Biochemist: Which surface of the target does this nanobody cover?

Structural biologist: A helical face of a DUF3958 domain-containing protein from Streptococcus intermedius, where a hydrophobic patch lies among charged side chains. The structures and binding outcomes here are all predictions, with no affinity measurements behind them.

Biochemist: The target sequence is: MEQRSVDNLYQQIRRKEEEYNELESAYRMQKKAFEAKHEEIFDRKFQLARIADDEAGKLNAFLYKTNHSYHDGERFFQSLQQLMDQSDSAFRKRSSTLEMEEEKLDRAYRKERAALEEEVNKLRREYANANYE

The starting nanobody is: QVQLQESGGGSVQAGGSLRLSCVASGSIPRVASADWYRQAPGKQRELVAGIDRNGGADYGDFVKGRFTISRDNAKNTVYLQMDSLKPEDTAVYYCAALILLRSGPLNYYWGHGTQVTVSS

The predicted pose of the binder on its target:
């Protein structure tokens, strides 16, 4: 008779442990999604840097072939450097925003995990008390 | 697809009250927890209040008992009762919720925000 009550508590504990495992799996998946977004930002930044190097190289080759000095391309090189500085700033802002979003997810996850752990611990104490009696 | 929509913002005199609502809609199996954040111009978004799956509430230090977070799970709605409002409370208020899907990544969703303006 008390065994049915104990069995019900045991099943509740198993169900909460399943919720905990589901939370952990879902969190791991979202962390991987954030990792992929960080990689995308890095890849885009790298691609822009490579394009800038290529365009600078093209101008240098043109100036050499037409017997122009480096000074003749100076405005272009300065403009390219300014563009790259603006691009770096934009990528830093995008990274910072992503990090702040991730921090808020992490806080919410830690709270949910703690609440589930508390529920499981409460049920385990009830289970122990029922068995003692 | 999950959507959060805030309502209840507006303008009020100092010392007044407002009640914000946040309704979660779409194909959602359960809202696990919810938070209210606020952001004033030129400042970082800061936590106002949070409510966990069990109704446990926490508040930012600046709240000092003036705000109360609550939830109605049957309506998928979270509330923020704001009393004794000060001009310093002027900000855009955002609802956020941690939503557990039956399968898939753990998502922390954001609403569009609602403006709260407190006049002296």
């Amino acid at each position: 008779m008390e065994q049915r009550s104990v069995d019900n508590l045991y099943q509740q504990i198993r169900r909460k442990e399943e919720e905990y495992n589901e939370l952990e799996s879902a969190y791991r998946m979202q962390k991987k999604a954030f990792e992929a977004k960080h990689e995308e930002i890095f890849d885009r930044k790298f691609q822009l840097a490579r394009i800038a190097d290529d365009e600078a190289g093209k101008l240098n080759a043109f100036l050499y072939k037409t017997n122009h000095s480096y000074h003749d391309g100076e405005r272009f090189f300065q403009s390219l450097q300014q563009l790259m500085d603006q691009s770096d700033s934009a990528f830093r802002k995008r990274s910072s925003t992503l990090e702040m979003e991730e921090e808020k997810l992490d806080r919410a996850y830690r709270k949910e995990r703690a609440a589930l752990e508390e529920e499981v611990n409460k049920l385990r104490r009830e289970y122990a008390n029922a068995n003692y009696e | 697809q999950v959507q959060l929509q805030e309502s209840g913002g507006g303008s009020v005199q100092a010392g007044g009250s407002l009640r914000l609502s946040c309704v979660a809609s779409g194909s959602i199996p359960r809202v696990a927890s919810a938070d209210w954040y606020r952001q004033a111009p030129g400042k970082q978004r800061e936590l106002v209040a949070g409510i966990d799956r069990n109704g446990g509430a926490d508040y930012g230090d600046f709240v000092k008992g003036r705000f109360t977070i609550s939830r109605d799970n049957a309506k998928n709605t979270v509330y923020l009762q704001m009393d004794s409002l000060k001009p310093e409370d002027t900000a855009v208020y955002y609802c956020a919720a941690l939503i557990l899907l039956r399968s898939g990544p753990l998502n922390y969703y954001w609403g569009h925000g609602t403006q709260v303006t407190v006049s002296s």

Numbering runs sequentially along each chain, not by an antibody scheme. What happens with the nanobody swaps D35E and G50Q?

Structural biologist: Predicted binding is greatly reduced. D35 in CDR1 forms salt bridges with target R107 and K111, and G50 in CDR2 grazes that lysine. The variant has no reliable pose. Its charge is preserved, so the longer side chains may crowd this spot.

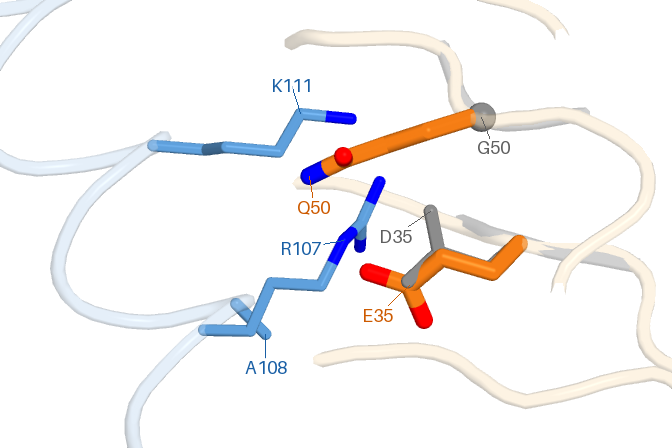
D35E and G50Q overlaid on the starting pose, with old side chains gray, new ones orange and target R107, A108 and K111 blue. The close-ups each come from a single predicted structure, whose polar contacts are dashed; only those that persist from model to model count as bonds in the text.

Biochemist: What about D35I, G50R and N54L?

Structural biologist: They are predicted to be strongly deleterious. No dependable pose emerges, but isoleucine cannot keep D35's salt bridges, nor leucine the hydrogen bond from CDR2's N54 to target E119. The arginine may also repel target K111.

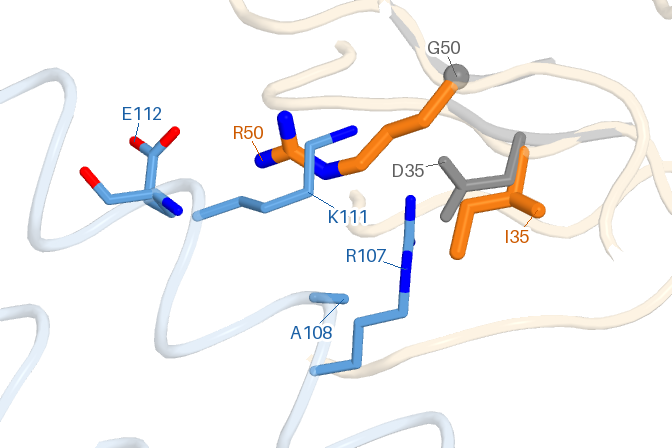
G50R and D35I on the starting pose, near target R107, K111 and E112.

Biochemist: And D35Y, L106F and Y108H?

Structural biologist: That design is computed to be highly unfavorable. In CDR3, L106 nestles among target L23, A26, Y27, L105 and Y109, while Y108 rests against target K104, L105 and A108. The new contacts are uncertain; phenylalanine may fit that hydrophobic patch poorly, and D35's charge disappears too.

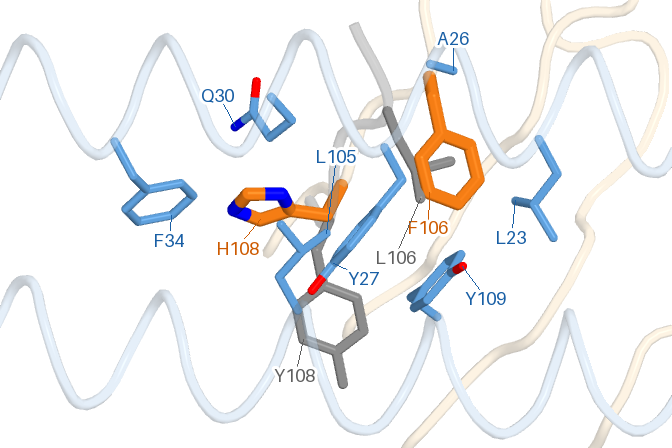
L106F and Y108H on the starting pose, with target L23, Y27, L105 and Y109.

Biochemist: How do G50N and L106W fare?

Structural biologist: Predicted binding is sharply reduced, and the nanobody cannot be placed reliably. Both swaps add bulk, beside target K111 and in the hydrophobic patch respectively, so either could cause crowding.

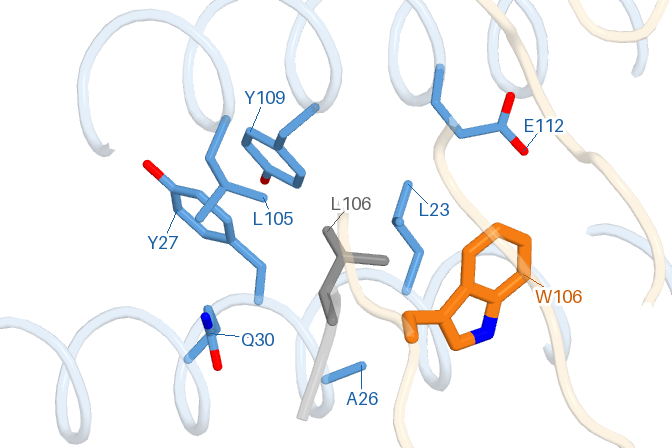
L106W on the starting pose, among target L23, A26, Y27 and Y109.

Biochemist: What comes of R30Y, L98F and L106I?

Structural biologist: A large reduction in predicted binding. Tyrosine cannot reproduce the salt bridge from CDR1's R30 to target E112. In CDR3, L98 lies against target A108 and E112, and reshaping it and L106 may spoil the fit, though no trustworthy pose confirms that.

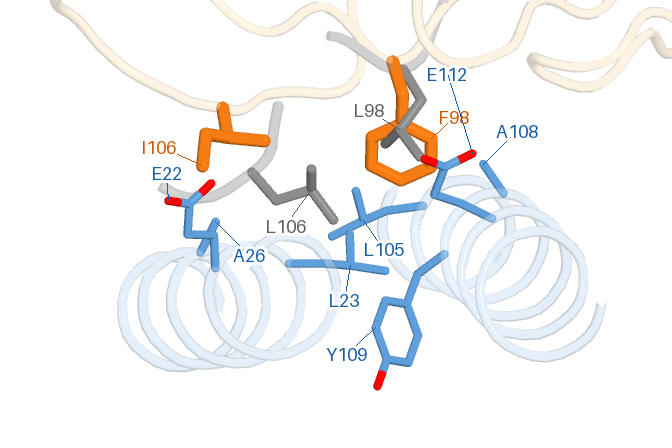
L106I and L98F on the starting pose, facing target L23, A108 and E112.

Biochemist: And R30N with Y108D?

Structural biologist: The pair is predicted to be very deleterious, leaving the pose unresolved. It removes R30's charge and the ring that covers target K104, L105 and A108, and either loss could matter. The starting sequence remains the working design.

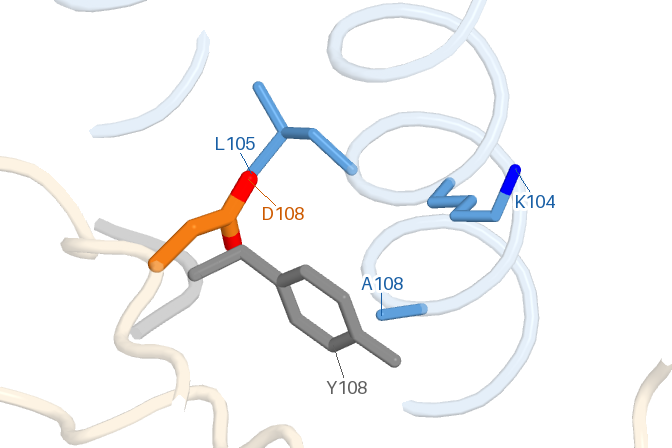
Y108D on the starting pose, beside target K104, L105 and A108.

Biochemist: What do A32Y, R53S and P105T do?

Structural biologist: Predicted binding is improved, and this becomes the working design. A32 in CDR1 touches target E112; tyrosine keeps that contact, reaches target L23 and hydrogen-bonds to the backbone of target E19. In CDR2, R53 has salt bridges with target E19, E112 and E119, but sits near the target's like-charged K16. Serine instead hydrogen-bonds to target E112. In CDR3, P105's packing against target M29 and Q30 dwindles to a light touch on the latter.

Elsewhere, binder R30 pairs with target E22 and binder D52 meets target A115, while framework Y37 and L47 lose their packing and binder D58 loses its bridge to target R107. The tyrosine's reach plausibly helps, but no swap is isolated.

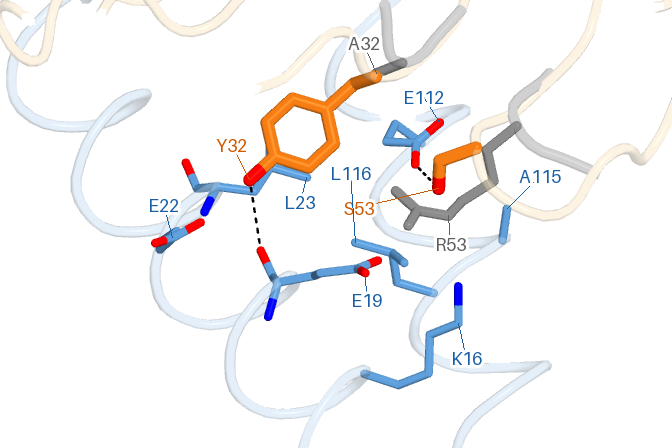
R53S and A32Y with target K16, E19, L23 and E112.

Biochemist: From there, what about Y32V, S33R and L100D?

Structural biologist: Together they are computed to be strongly unfavorable, with no convincing pose. Valine lacks Y32's reach and hydroxyl. S33 in CDR1 only brushes target A108 and E112, and L100 in CDR3 brushes target E22 and A26, where aspartate might be repelled by the glutamate.

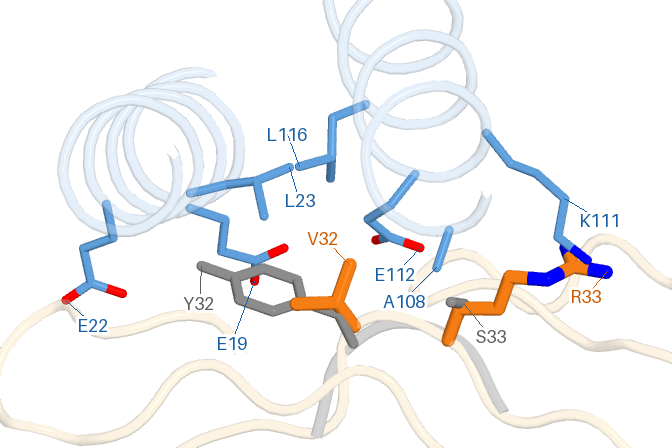
Y32V and S33R on the working design's pose, near target E19, L23 and E112.

Biochemist: And Y32H, S53K and N107Y?

Structural biologist: Predicted binding is much reduced. Histidine may fall short of Y32's contacts, and lysine may disrupt S53's hydrogen bonds to target E112. N107 in CDR3 only skims target Q30 and L105, and without a reliable pose its replacement's role is unclear.

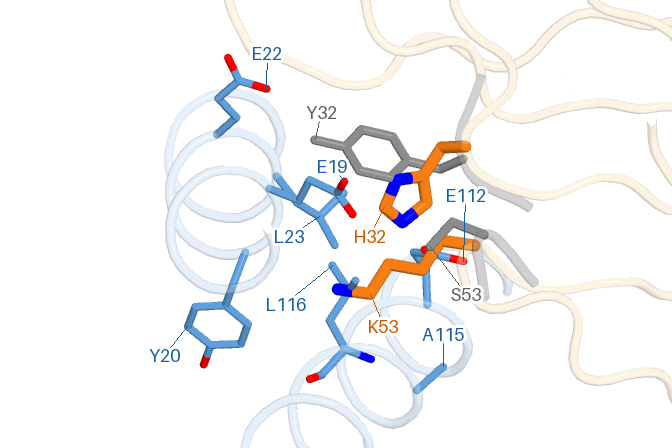
Y32H and S53K on the working design's pose, with target E19, L23 and E112.

Biochemist: How about Y32R, D52E and Y108D?

Structural biologist: This design is predicted to be severely deleterious. Both tyrosine rings leave the interface, and CDR2's D52 grows longer beside target A115. Lost aromatic packing is a reasonable guess, though the new arrangement is undetermined.

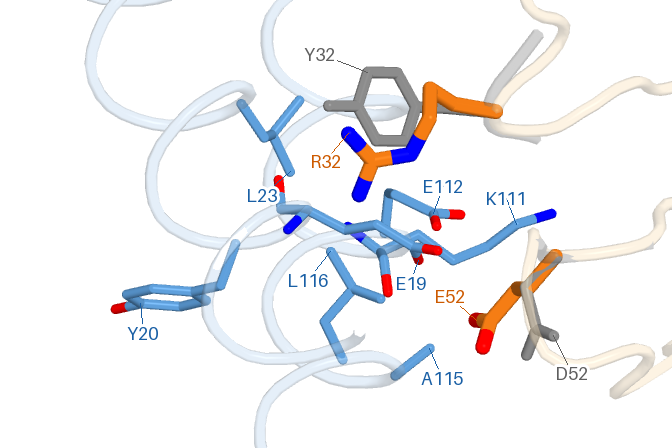
Y32R and D52E on the working design's pose, by target L23, E112 and A115.

Biochemist: What follows from G56K and D58E?

Structural biologist: These CDR2 swaps are predicted to be beneficial, and both join the working design. G56 has no steady contact, and lysine just reaches target E118. Glutamate keeps D58's salt bridge to target K111. Binder Y32 gains packing against target E19, and binder L98 against target E112.

However, binder D35 loses its bridge to target K111, binder S53 loses a backbone hydrogen bond, and framework R45 approaches the target's like-charged K104. These mixed changes don't clearly explain the gain.

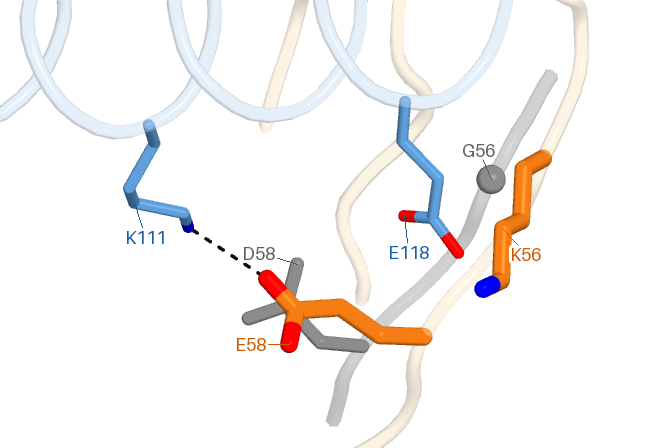
D58E and G56K beside target K111 and E118.

Biochemist: And P29F with S33L?

Structural biologist: Predicted binding is essentially unchanged, so neither CDR1 swap is kept. P29 has no stable contact, whereas phenylalanine leans on target E22. Leucine turns S33's glancing contact into packing against target A108 and K111, with a backbone hydrogen bond to target E112. Binder K56 also bridges to target E118. Binder Y32, though, loses packing against target E19 and a hydrogen bond to target L23's backbone, perhaps offsetting the gains.

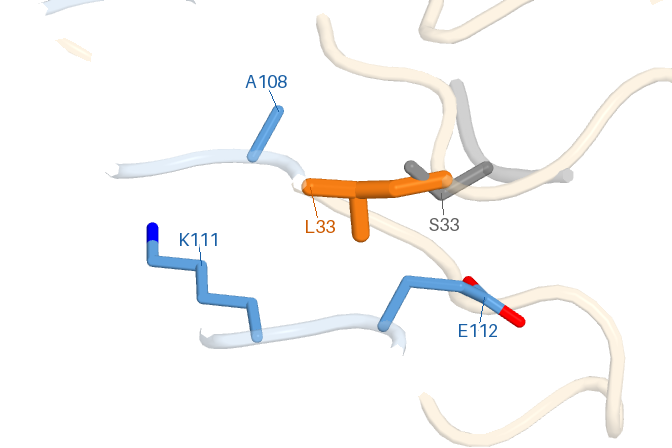
S33L with target A108, K111 and E112.

Biochemist: What about S53N and N107S?

Structural biologist: They are computed to be very unfavorable. Asparagine trades S53's side-chain hydrogen bond to target E112 for a backbone one, and also bonds to target E19. N107 hydrogen-bonds to target E101 in the working design, but serine merely grazes target L105. That loss could be responsible, as could binder Y32's lost packing against target E19.

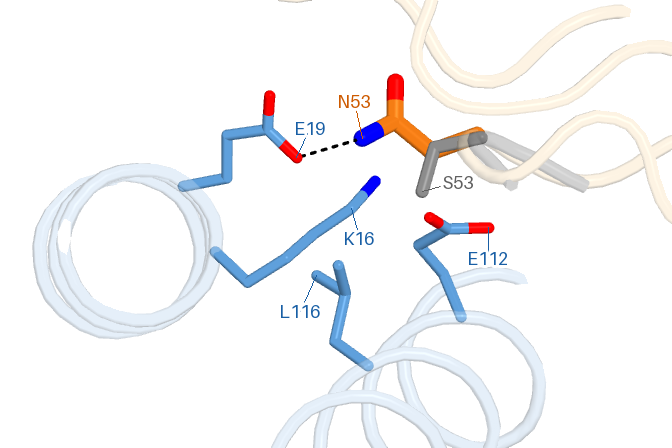
S53N among target K16, E19, E112 and L116.

Biochemist: How do D35Y and L98P turn out?

Structural biologist: Predicted binding is greatly reduced, and no pose is dependable. D35 now has little contact with target K111, but tyrosine could be too bulky there. Proline may sacrifice L98's packing against target A108 and E112 and distort CDR3.

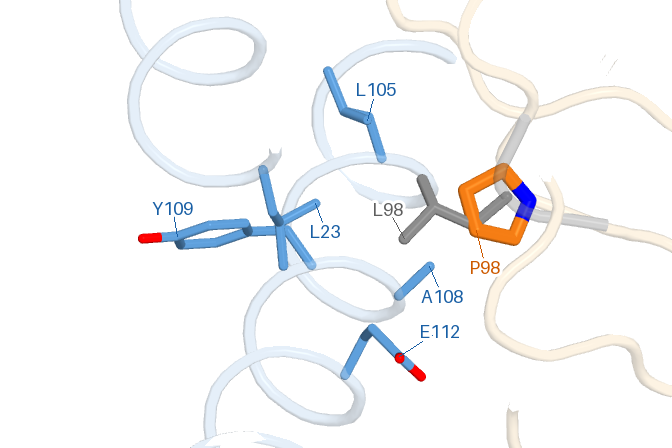
L98P on the working design's pose, facing target A108, Y109 and E112.

Biochemist: And L98I, L106G and Y108Q?

Structural biologist: The combination is predicted to be highly deleterious. Glycine removes the side chain lying against target L23, A26, Y27 and L105, while the other swaps alter residues covering target A108. The pose is uncertain, but CDR3 probably loses much of its hydrophobic fit.

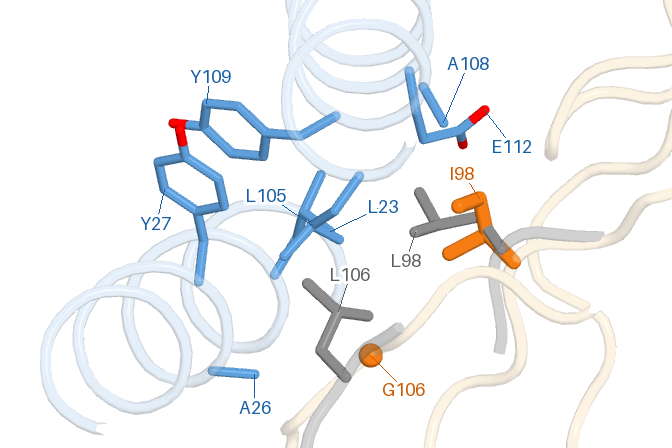
L106G and L98I on the working design's pose, with target L23, Y27, L105 and A108.

Biochemist: What about S33M, D35W and Y108V?

Structural biologist: Predicted binding is steeply reduced, with no settled pose. S33 and D35 lightly touch target E112 and K111 respectively, and both grow larger. Tryptophan may not fit, and valine may be too short to replace Y108 against target K104 and A108.

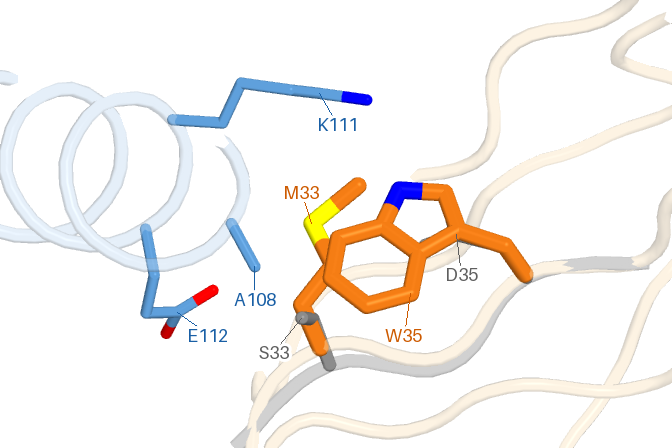
S33M and D35W on the working design's pose, near target A108, K111 and E112.

Biochemist: Which design is best overall?

Structural biologist: The one carrying A32Y, R53S, G56K, D58E and P105T. Its predicted binding is greatly improved over the start, and its interface is modelled with confidence.

Its sequence is: QVQLQESGGGSVQAGGSLRLSCVASGSIPRVYSADWYRQAPGKQRELVAGIDSNGKAEYGDFVKGRFTISRDNAKNTVYLQMDSLKPEDTAVYYCAALILLRSGTLNYYWGHGTQVTVSS

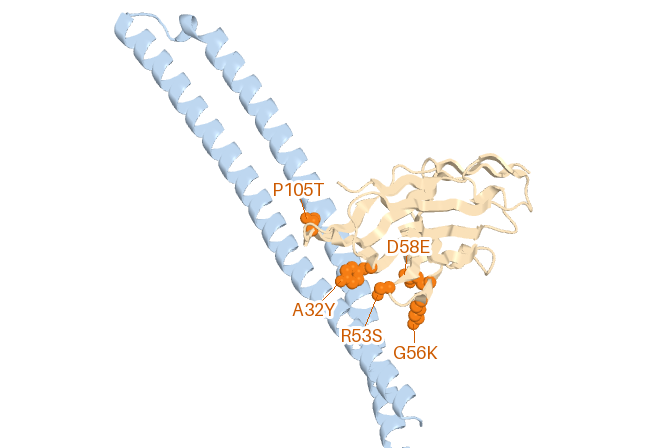
The whole final complex, with the target pale blue, the binder pale orange and side chains that differ from the start as orange spheres.

Biochemist: So what does this target want from a binder?

Structural biologist: The predictions favor a hydrophobic center with polar partners around it. Binder L98, L106 and Y108 supply leucines and an aromatic ring for the patch around target L23, Y27, L105 and A108. Binder Y32 combines packing with hydrogen bonding near target E19 and L23. Around them, binder R30 offers positive charge to target E19 and E22, and binder E58 negative charge to target K111. The binder's small polar S53, N54 and N107 hydrogen-bond to target E112, K16 and E101 respectively.

The predictions disfavor designs that replace binder D35, enlarge G50, or alter Y32, L98, L106 or Y108, although those swaps always come with others, so individual blame is uncertain. They also suggest avoiding new contacts that come at the expense of existing ones, particularly those of binder Y32.